# Tuning a minibinder against a p2 GpU family protein

The target, a p2 GpU family protein from Hyphomicrobiales: MLYMLGTLTIDTRPFSIDEMQRTASADIASKALIGTLPSKEFTGEGDDEITLSGQILPTKIGGLDELEIAHEMRRNGVRFPLQRGDGMRLGWFAITRVTETHSDLTRGGVGFVVKHTVVMTRVQPDAGSGQQIISGLLSLFGIS

The starting design, an 88-residue minibinder: SPYLNSADPFLAPDDELEKLVKKIISHYRKRQKKLGFSEKEIKEMIMMNFDNYADHVIDDAKEKANKKLKKIKNLFKRIRKIFVKLLQ

Here is the predicted structure of the unmutated complex.
């Protein structure tokens, strides 16, 4: 197991990832001051974005169903806990973009090779009300 | 919630929570079987994902000093017990 995106597990079967990129930033505001350098003020954490990239071989090993699950998570705005394979809890994320590039197309229009990218951004979890907990639990397991 | 009759999930009776858990198991089992996972693997994945979700929600509630922390923990304890019963 390489990554858990909520209930979507990424490992060697058959939806593989071979690259992870994380970009995190902080928001700093500038305030102009007379006769001195601008004042810098920390206003909070900026974006925290993770990109997972890999490829699948749909006709040999599959992986299209997992890719569709990622699309469903994107479409429904699922907020999921992200866990790395060493057990590190990375926080709450939502998928913002899924791309797929099909190469060596078969007669069905599906490539022998499909390169994919899943982009996700850090989000706040839903608030801790009972209704939000139940709704989030259902969404985690793909019920919306 | 359309999945619970009770307006306050913290007060929902066990039979309502059981209907909810049955729906989760049924839906997720269908999806994971299509992906080629065995029944044993599916049961393990359900518990791992529930526990991970619960831990993250509890962590957030602690960080924000949420006054409902005890109710949240109790709700997850009740739901977990139902998962265990139904996945035997």
């Amino acid at each position: 197991m390489l990554y858990m995106l909520g209930t979507l597990t990424i490992d060697t079967r058959p939806f593989s990832i071979d690259e992870m990129q994380r970009t995190a930033s902080a928001d700093i505001a500038s305030k102009a001051l007379i006769g001195t350098l601008p004042s810098k003020e920390f206003t909070g954490e900026g974006d925290d974005e993770i990109t997972l990239s890999g490829q699948i071989l749909p006709t040999k090993i599959g992986g299209l169903d997992e890719l569709e699950i990622a699309h469903e998570m994107r479409r429904n705005g699922v907020r999921f806990p992200l866990q790395r394979g060493d057990g590190m809890r990375l926080g709450w994320f939502a998928i913002t973009r899924v791309t797929e590039t099909h190469s060596d197309l078969t007669r069905g229009g599906v490539g022998f090779v499909v390169k994919h990218t899943v982009v996700m951004t850090r989000v706040q979890p839903d608030a801790g009300s009972g209704q939000q907990i139940i709704s989030g639990l259902l969404s985690l397991f793909g019920i919306s | 919630s359309p999945y619970l009759n009770s307006a306050d999930p913290f007060l929902a009776p066990d039979d309502e929570l059981e209907k909810l858990v049955k729906k989760i198991i049924s839906h997720y089992r269908k999806r994971q079987k299509k992906l080629g996972f065995s029944e044993k693997e599916i049961k393990e994945m359900i518990m791992m994902n529930f526990d991970n979700y619960a831990d993250h929600v509890i962590d957030d509630a602690k960080e924000k000093a949420n006054k409902k922390l005890k109710k949240i923990k109790n709700l997850f304890k009740r739901i977990r017990k139902i998962f265990v019963k139904l996945l035997q």

The site combined a hydrophobic helix near the target's C terminus (I133, I134, L137, L138, L140, F141) with strand residues including M4, P81, Q83 and W92. Target R89 lay at one edge and the acidic pair D65 and E66 at another. The binder covered this surface with an N-terminal loop and three helices. All structures and effects on binding described here were computed, and none was measured. Mutations always refer to the binder, and each mutant was compared with the best design so far.

## Mutant 1

P9->Q + L35->H + N66->Y was predicted to be harmless but no improvement, so the starting design stayed. In the binder's N-terminal loop, Q9 lay against target G130, Q131 and I134 just as the proline had. On helix 1, H35 traded leucine's contact with target I69 for a hydrogen bond to E66, while loop residue Y66 settled against target G128.

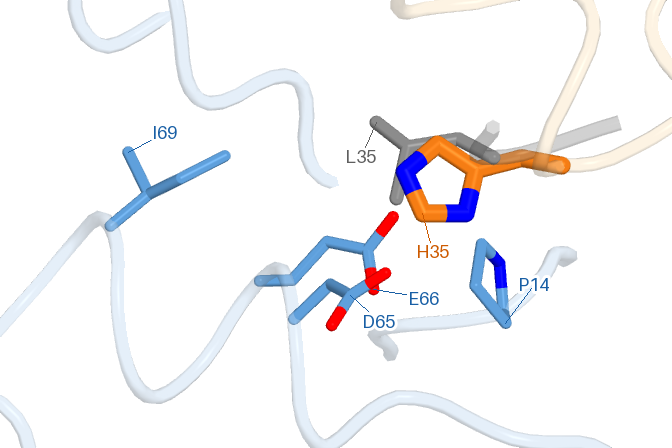
L35->H near target D65, E66 and I69, with the old side chain in gray, the new one in orange and target residues in blue. Only one of the repeated predictions is pictured each time, with dashes for its possible hydrogen bonds; the text counts only contacts that most of the models share.

## Mutant 2

L35->R + F37->Y ranked better and became the best design so far. Leucine 35 had rested on target D65 and I69, whereas arginine formed a salt bridge with E66, a natural match for that acidic edge. In the following loop, Y37 reached target R13, where phenylalanine had found no steady partner. Either mutation could have supplied the gain.

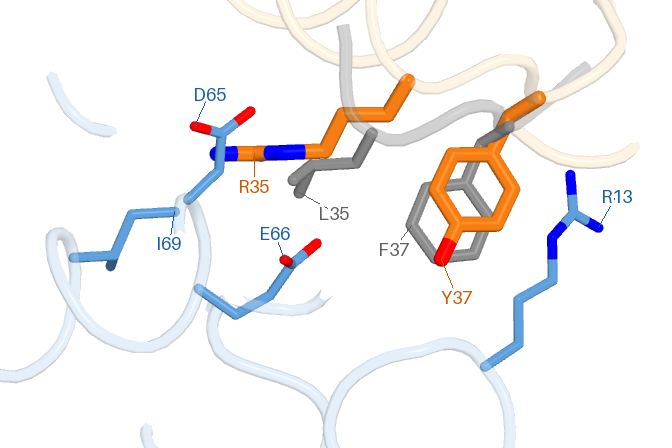
L35->R and F37->Y with target R13, D65, E66 and I69.

## Mutant 3

R31->I + D55->G was computed to be favorable, and both mutations were carried forward. By then R31, on helix 1, only grazed target I69, F141 and G142, and isoleucine merely brushed F141. On helix 2, glycine gave up most of the aspartate's contact with target R89. With nothing new formed, the contacts did not explain the improvement.

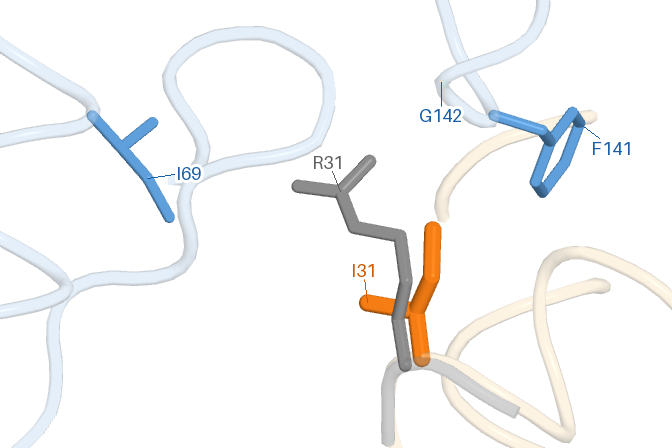
R31->I beside target I69, F141 and G142.

## Mutant 4

Q32->M + N52->T + K68->D was predicted to be helpful and became the new best design so far. On helix 1, M32 packed against target T7, which glutamine had not steadily reached. On helix 2, T52 stayed on target P81 and Q83 but lost asparagine's contact with M4 and its hydrogen bond to the P81 backbone. Loop position 68 had no steady partner either way.

Meanwhile binder R35 now hydrogen-bonded to the backbone of target T7 and lay on I69, and binder M45 met target M4. Closer packing around the target's N-terminal residues may have been the benefit.

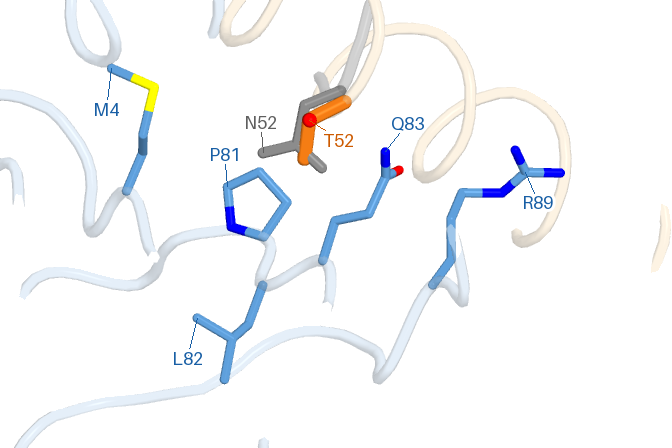
N52->T among target M4, P81, Q83 and R89.

## Mutant 5

Y37->L + Y53->L ranked far worse and was dropped. Binder Y53, on helix 2, had packed against target P81, W92, G136, L137 and L140 while hydrogen-bonding to the backbone of I133 and L137. Leucine kept W92, L137 and L140, but lacked the reach and the hydroxyl for the rest. Since Y37 had only brushed target T9, position 53 was the likelier cause.

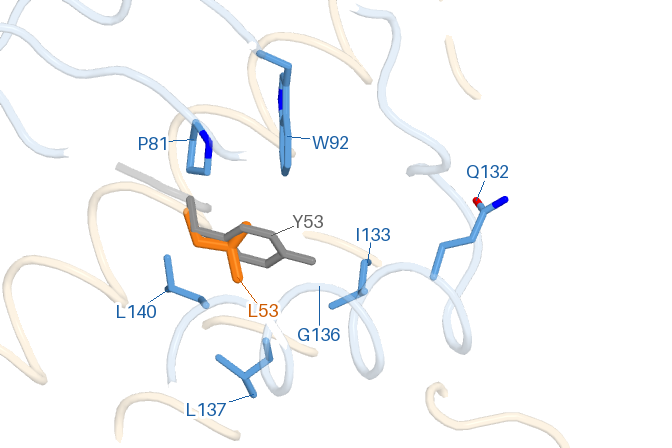
Y53->L among target P81, W92, I133, G136, L137 and L140.

## Mutant 6

Y28->F + R35->E was predicted to be very harmful and was not kept. On helix 1, F28 preserved the tyrosine's packing on target F141 and added T7. E35, however, lost arginine's hold on the target's T7 backbone and I69, and brought a negative charge close to D65 and E66. That repulsion plausibly drove the loss.

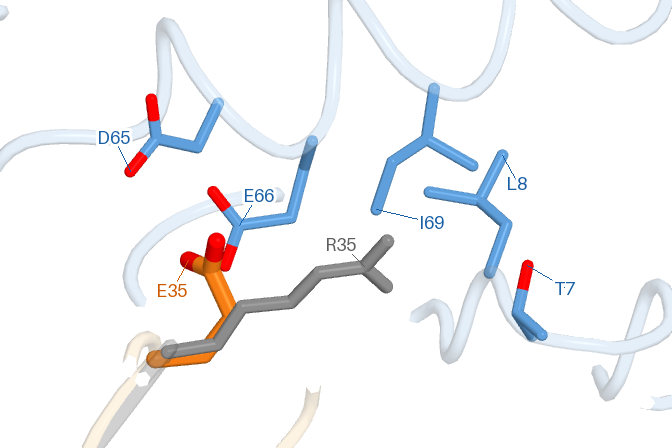
R35->E near target T7, D65, E66 and I69.

## Mutant 7

S1->Y + L20->Y + N49->Q ranked about level, leaving mutant 4 in place. Y1 lost the backbone hydrogen bond that serine had made to target Q131. On helix 1, Y20 retained leucine's contacts with target I134 and L138, added L137 and hydrogen-bonded to the I134 backbone. On helix 2, Q49 stayed against target M4, L140 and F141 and bonded to the G6 backbone. The additions brought no net gain.

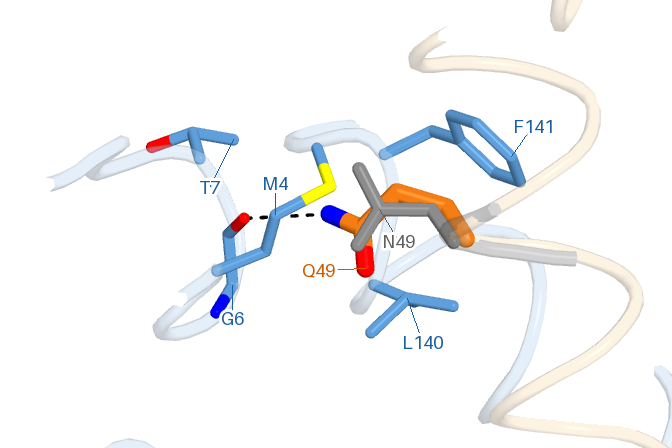
N49->Q with target M4, G6, L140 and F141.

## Mutant 8

M48->F + Y53->N was computed to be strongly unfavorable and was discarded. On helix 2, F48 kept target M4 but lost M1. N53 retained only target L140 from the tyrosine's broad footprint, and binder V57 came away from target W92. A short amide probably could not fill this largely hydrophobic pocket, even though it can donate hydrogen bonds.

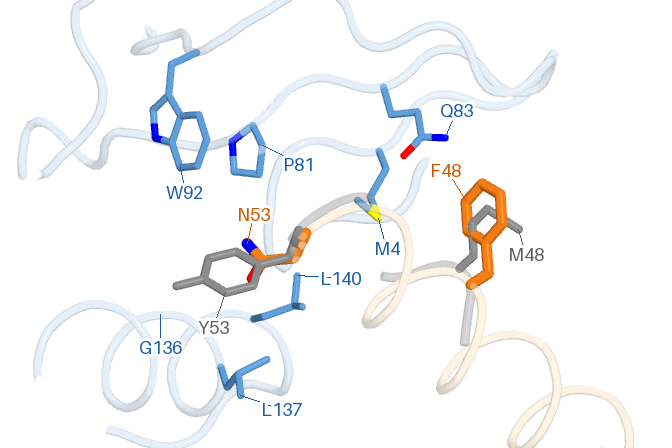
Y53->N and M48->F with target M4, P81, W92, L137 and L140.

## Mutant 9

I24->A + I31->M + E41->D was predicted to be harmless, without displacing the best design so far. Shortening I24 on helix 1 removed its packing on target L137 and L138, leaving F141. M31 reached target T7, and position 41 had no steady contact before or after. New packing, including binder F83 on target F141, may have offset the smaller side chain.

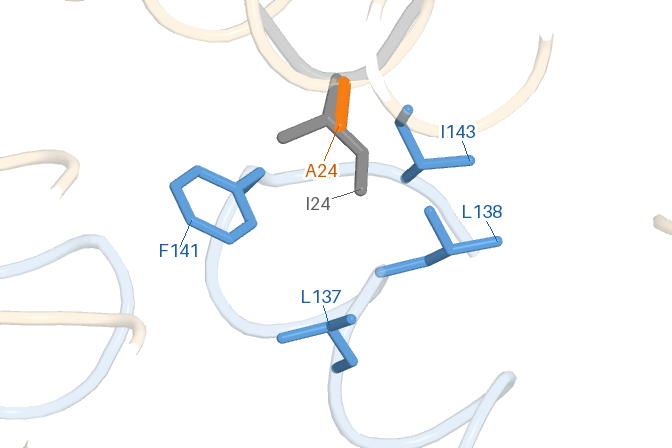
I24->A facing target L137, L138 and F141.

## Mutant 10

L20->P + T52->D ranked much worse and was set aside. P20 held target I134 but lost L138, and proline, lacking a backbone NH, may have disturbed helix 1. D52 kept target Q83 but left P81, putting a charge where threonine had offered a methyl group. Binder M45 and N49 also lost target M4. Both mutations were plausible liabilities.

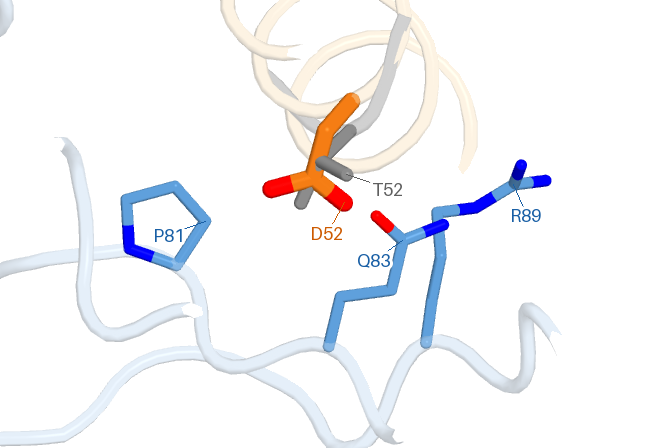
T52->D near target P81, Q83 and R89.

## Mutant 11

R35->F + T52->N + L75->Y was predicted to do substantial harm and was rejected. F35 packed on target D65 and I69 but could not make arginine's hydrogen bond to the T7 backbone. N52 recovered target M4 and the bond to the P81 backbone, and on helix 3, Y75 lay on target I133 and I134, where leucine had only grazed I134. Losing a positive charge beside the acidic edge may have outweighed these additions.

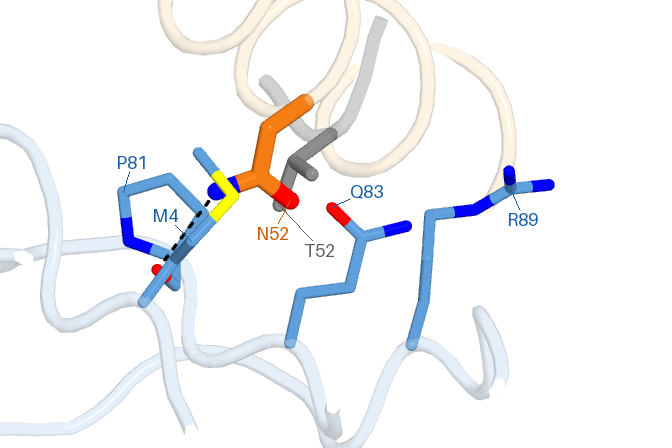
T52->N with target M4, P81 and Q83.

## Mutant 12

N49->F + D59->E was computed to be neutral, so mutant 4 remained the reference. F49 kept target M4 and F141, exchanging L140 for T7 and T9. Further along helix 2, E59 still touched target R89 but lost the aspartate's salt bridge. Binder R35 also lost its bond to the target's T7 backbone, suggesting that neither polar link was indispensable.

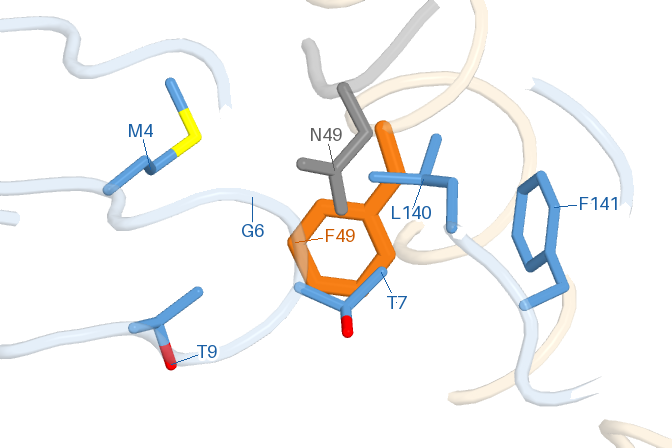
N49->F among target M4, T7, T9, L140 and F141.

## Mutant 13

R35->M + H56->D + D60->N ranked far worse and was not adopted. On helix 2, H56 had lain against target P81, R89, G91 and W92 and hydrogen-bonded to the backbone of L82 and G91; aspartate only skimmed W92. M35 lost target T7 and I69, and N60 left P125. Binder Y53 also lost part of its hold. Removing the histidine looked costly, but the blame could not be apportioned.

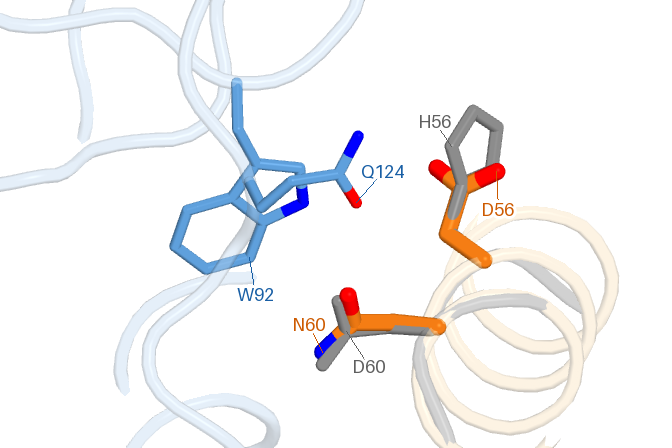
H56->D and D60->N near target W92 and Q124, with the old binder laid onto the new pose.

## Mutant 14

L4->A + F10->I + T52->I was predicted to be harmless and no better, and the best design so far stood. In the binder's N-terminal loop, A4 gave up leucine's contact with target I134, while I10 sat on G130 as phenylalanine had. I52 kept target P81 and Q83 and added M4. Isoleucine shares threonine's beta-branched shape, which may suit this spot.

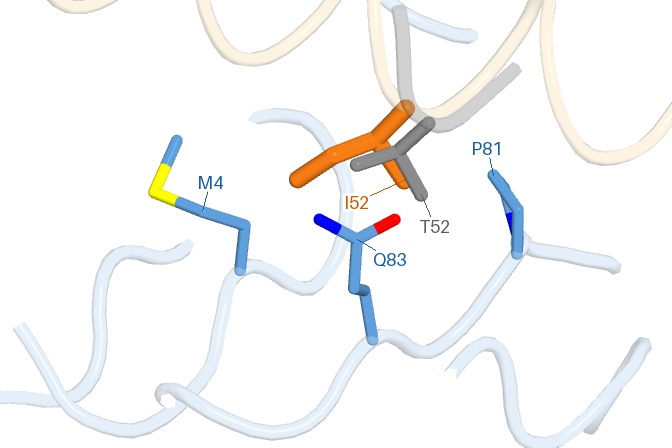
T52->I against target M4, P81 and Q83.

## Mutant 15

G55->D + D60->S was computed to be highly unfavorable and was dropped. D55 formed a salt bridge with target R89, which glycine had scarcely touched, and S60 exchanged packing on target P125 for a hydrogen bond to W92. Between them, binder H56 lost its bond to the target's G91 backbone. The new polar contacts may have come at the expense of the histidine's fit.

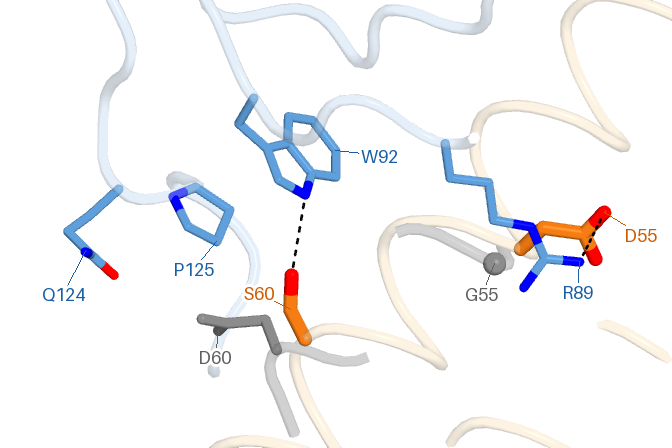
G55->D and D60->S with target R89, W92, Q124 and P125.

## Mutant 16

L20->M + G55->W ranked much worse and was also left behind. M20 kept target I134 but lost L138, as proline had. W55 packed on target R89, while binder Y53 lost target P81 and binder H56 lost its bond to the L82 backbone. As with aspartate, a side chain at 55 may have unsettled its neighbors, though neither replacement was tested alone.

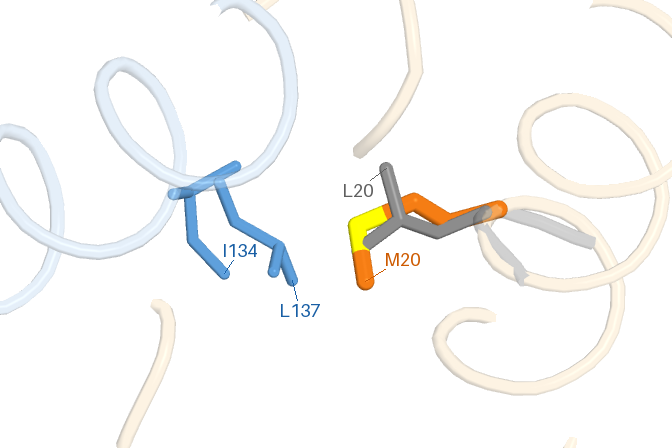
L20->M near target I134 and L137, with the old binder laid onto the new pose.

## Mutant 17

A7->V + P9->L + F50->L was predicted to be harmful and was not retained. V7 lost alanine's backbone hydrogen bond to target Q131, although L9 kept the proline's partners. Binder Y3 and L4 also let go of the target helix, suggesting a loosened N-terminal loop. On helix 2, L50 only grazed target L137, where phenylalanine had packed against it.

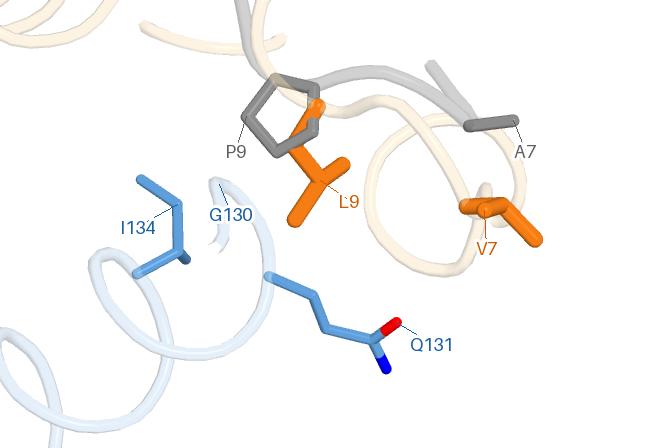
A7->V and P9->L beside target G130, Q131 and I134.

## Mutant 18

I46->M + Y53->V was computed to be very unfavorable and was discarded. On helix 2, M46 sat on target F141 as isoleucine had. V53 kept target L137 and L140 but lost P81, W92, G136 and the backbone hydrogen bonds. As with leucine and asparagine, the likely problem was a side chain too short to span the pocket.

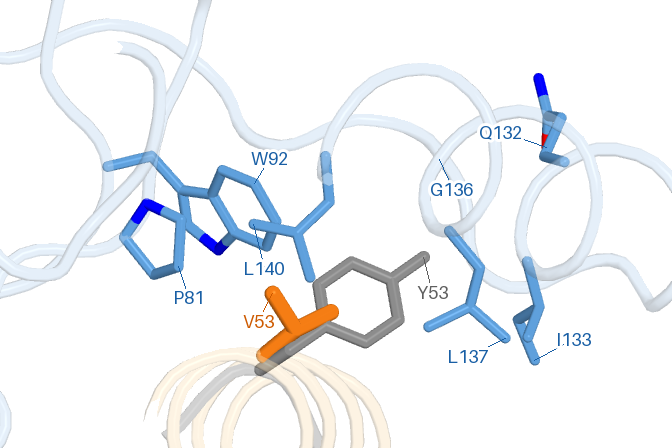
Y53->V among target P81, W92, I133, G136, L137 and L140.

## What this target wants from a binder

The best design overall was mutant 4, carrying R31->I + Q32->M + L35->R + F37->Y + N52->T + D55->G + K68->D. It ranked far better than the starting design, and its interface was predicted with confidence.

Its sequence: SPYLNSADPFLAPDDELEKLVKKIISHYRKIMKKRGYSEKEIKEMIMMNFDTYAGHVIDDAKEKANKDLKKIKNLFKRIRKIFVKLLQ

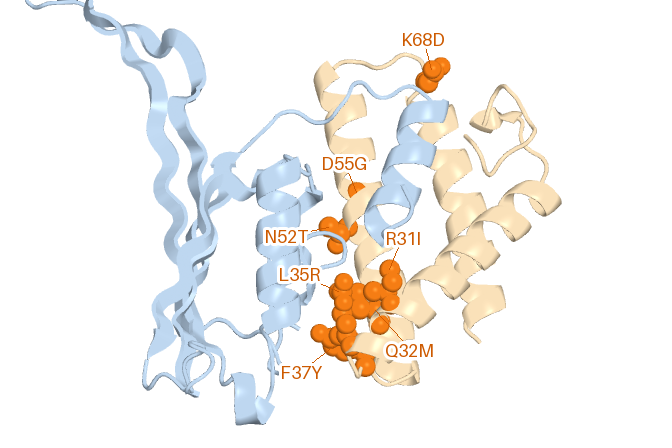
The whole final complex, with the target in pale blue, the binder in pale orange and side chains that differ from the start as orange spheres.

Because mutations always came in groups, preferences at single positions remained inferences. The predictions favored a core built on binder helix 2, with tyrosine at 53 spanning target W92 and L137 and bonding to the target helix's backbone, and histidine at 56 bonding to the backbone of target L82 and G91. Around these they favored a beta-branched, uncharged residue at 52, glycine at 55 and aspartate at 60. On helix 1, they favored arginine at 35, beside the target's acidic edge.

Hydrophobic side chains at binder 20, 24, 28, 46, 50, 72, 76 and 79 covered the target helix. At 20, leucine and tyrosine, which both reached target L138, fared better than proline or methionine. Position 49 accepted an amide or an aromatic ring, and positions 24 and 59 also allowed some change.

The predictions argued against shrinking Y53, placing an acid at 35, 52 or 56, and adding bulk at 55. They gave no automatic reward for an extra hydrogen bond or salt bridge, and favored designs that left the seating of Y53 and H56 intact.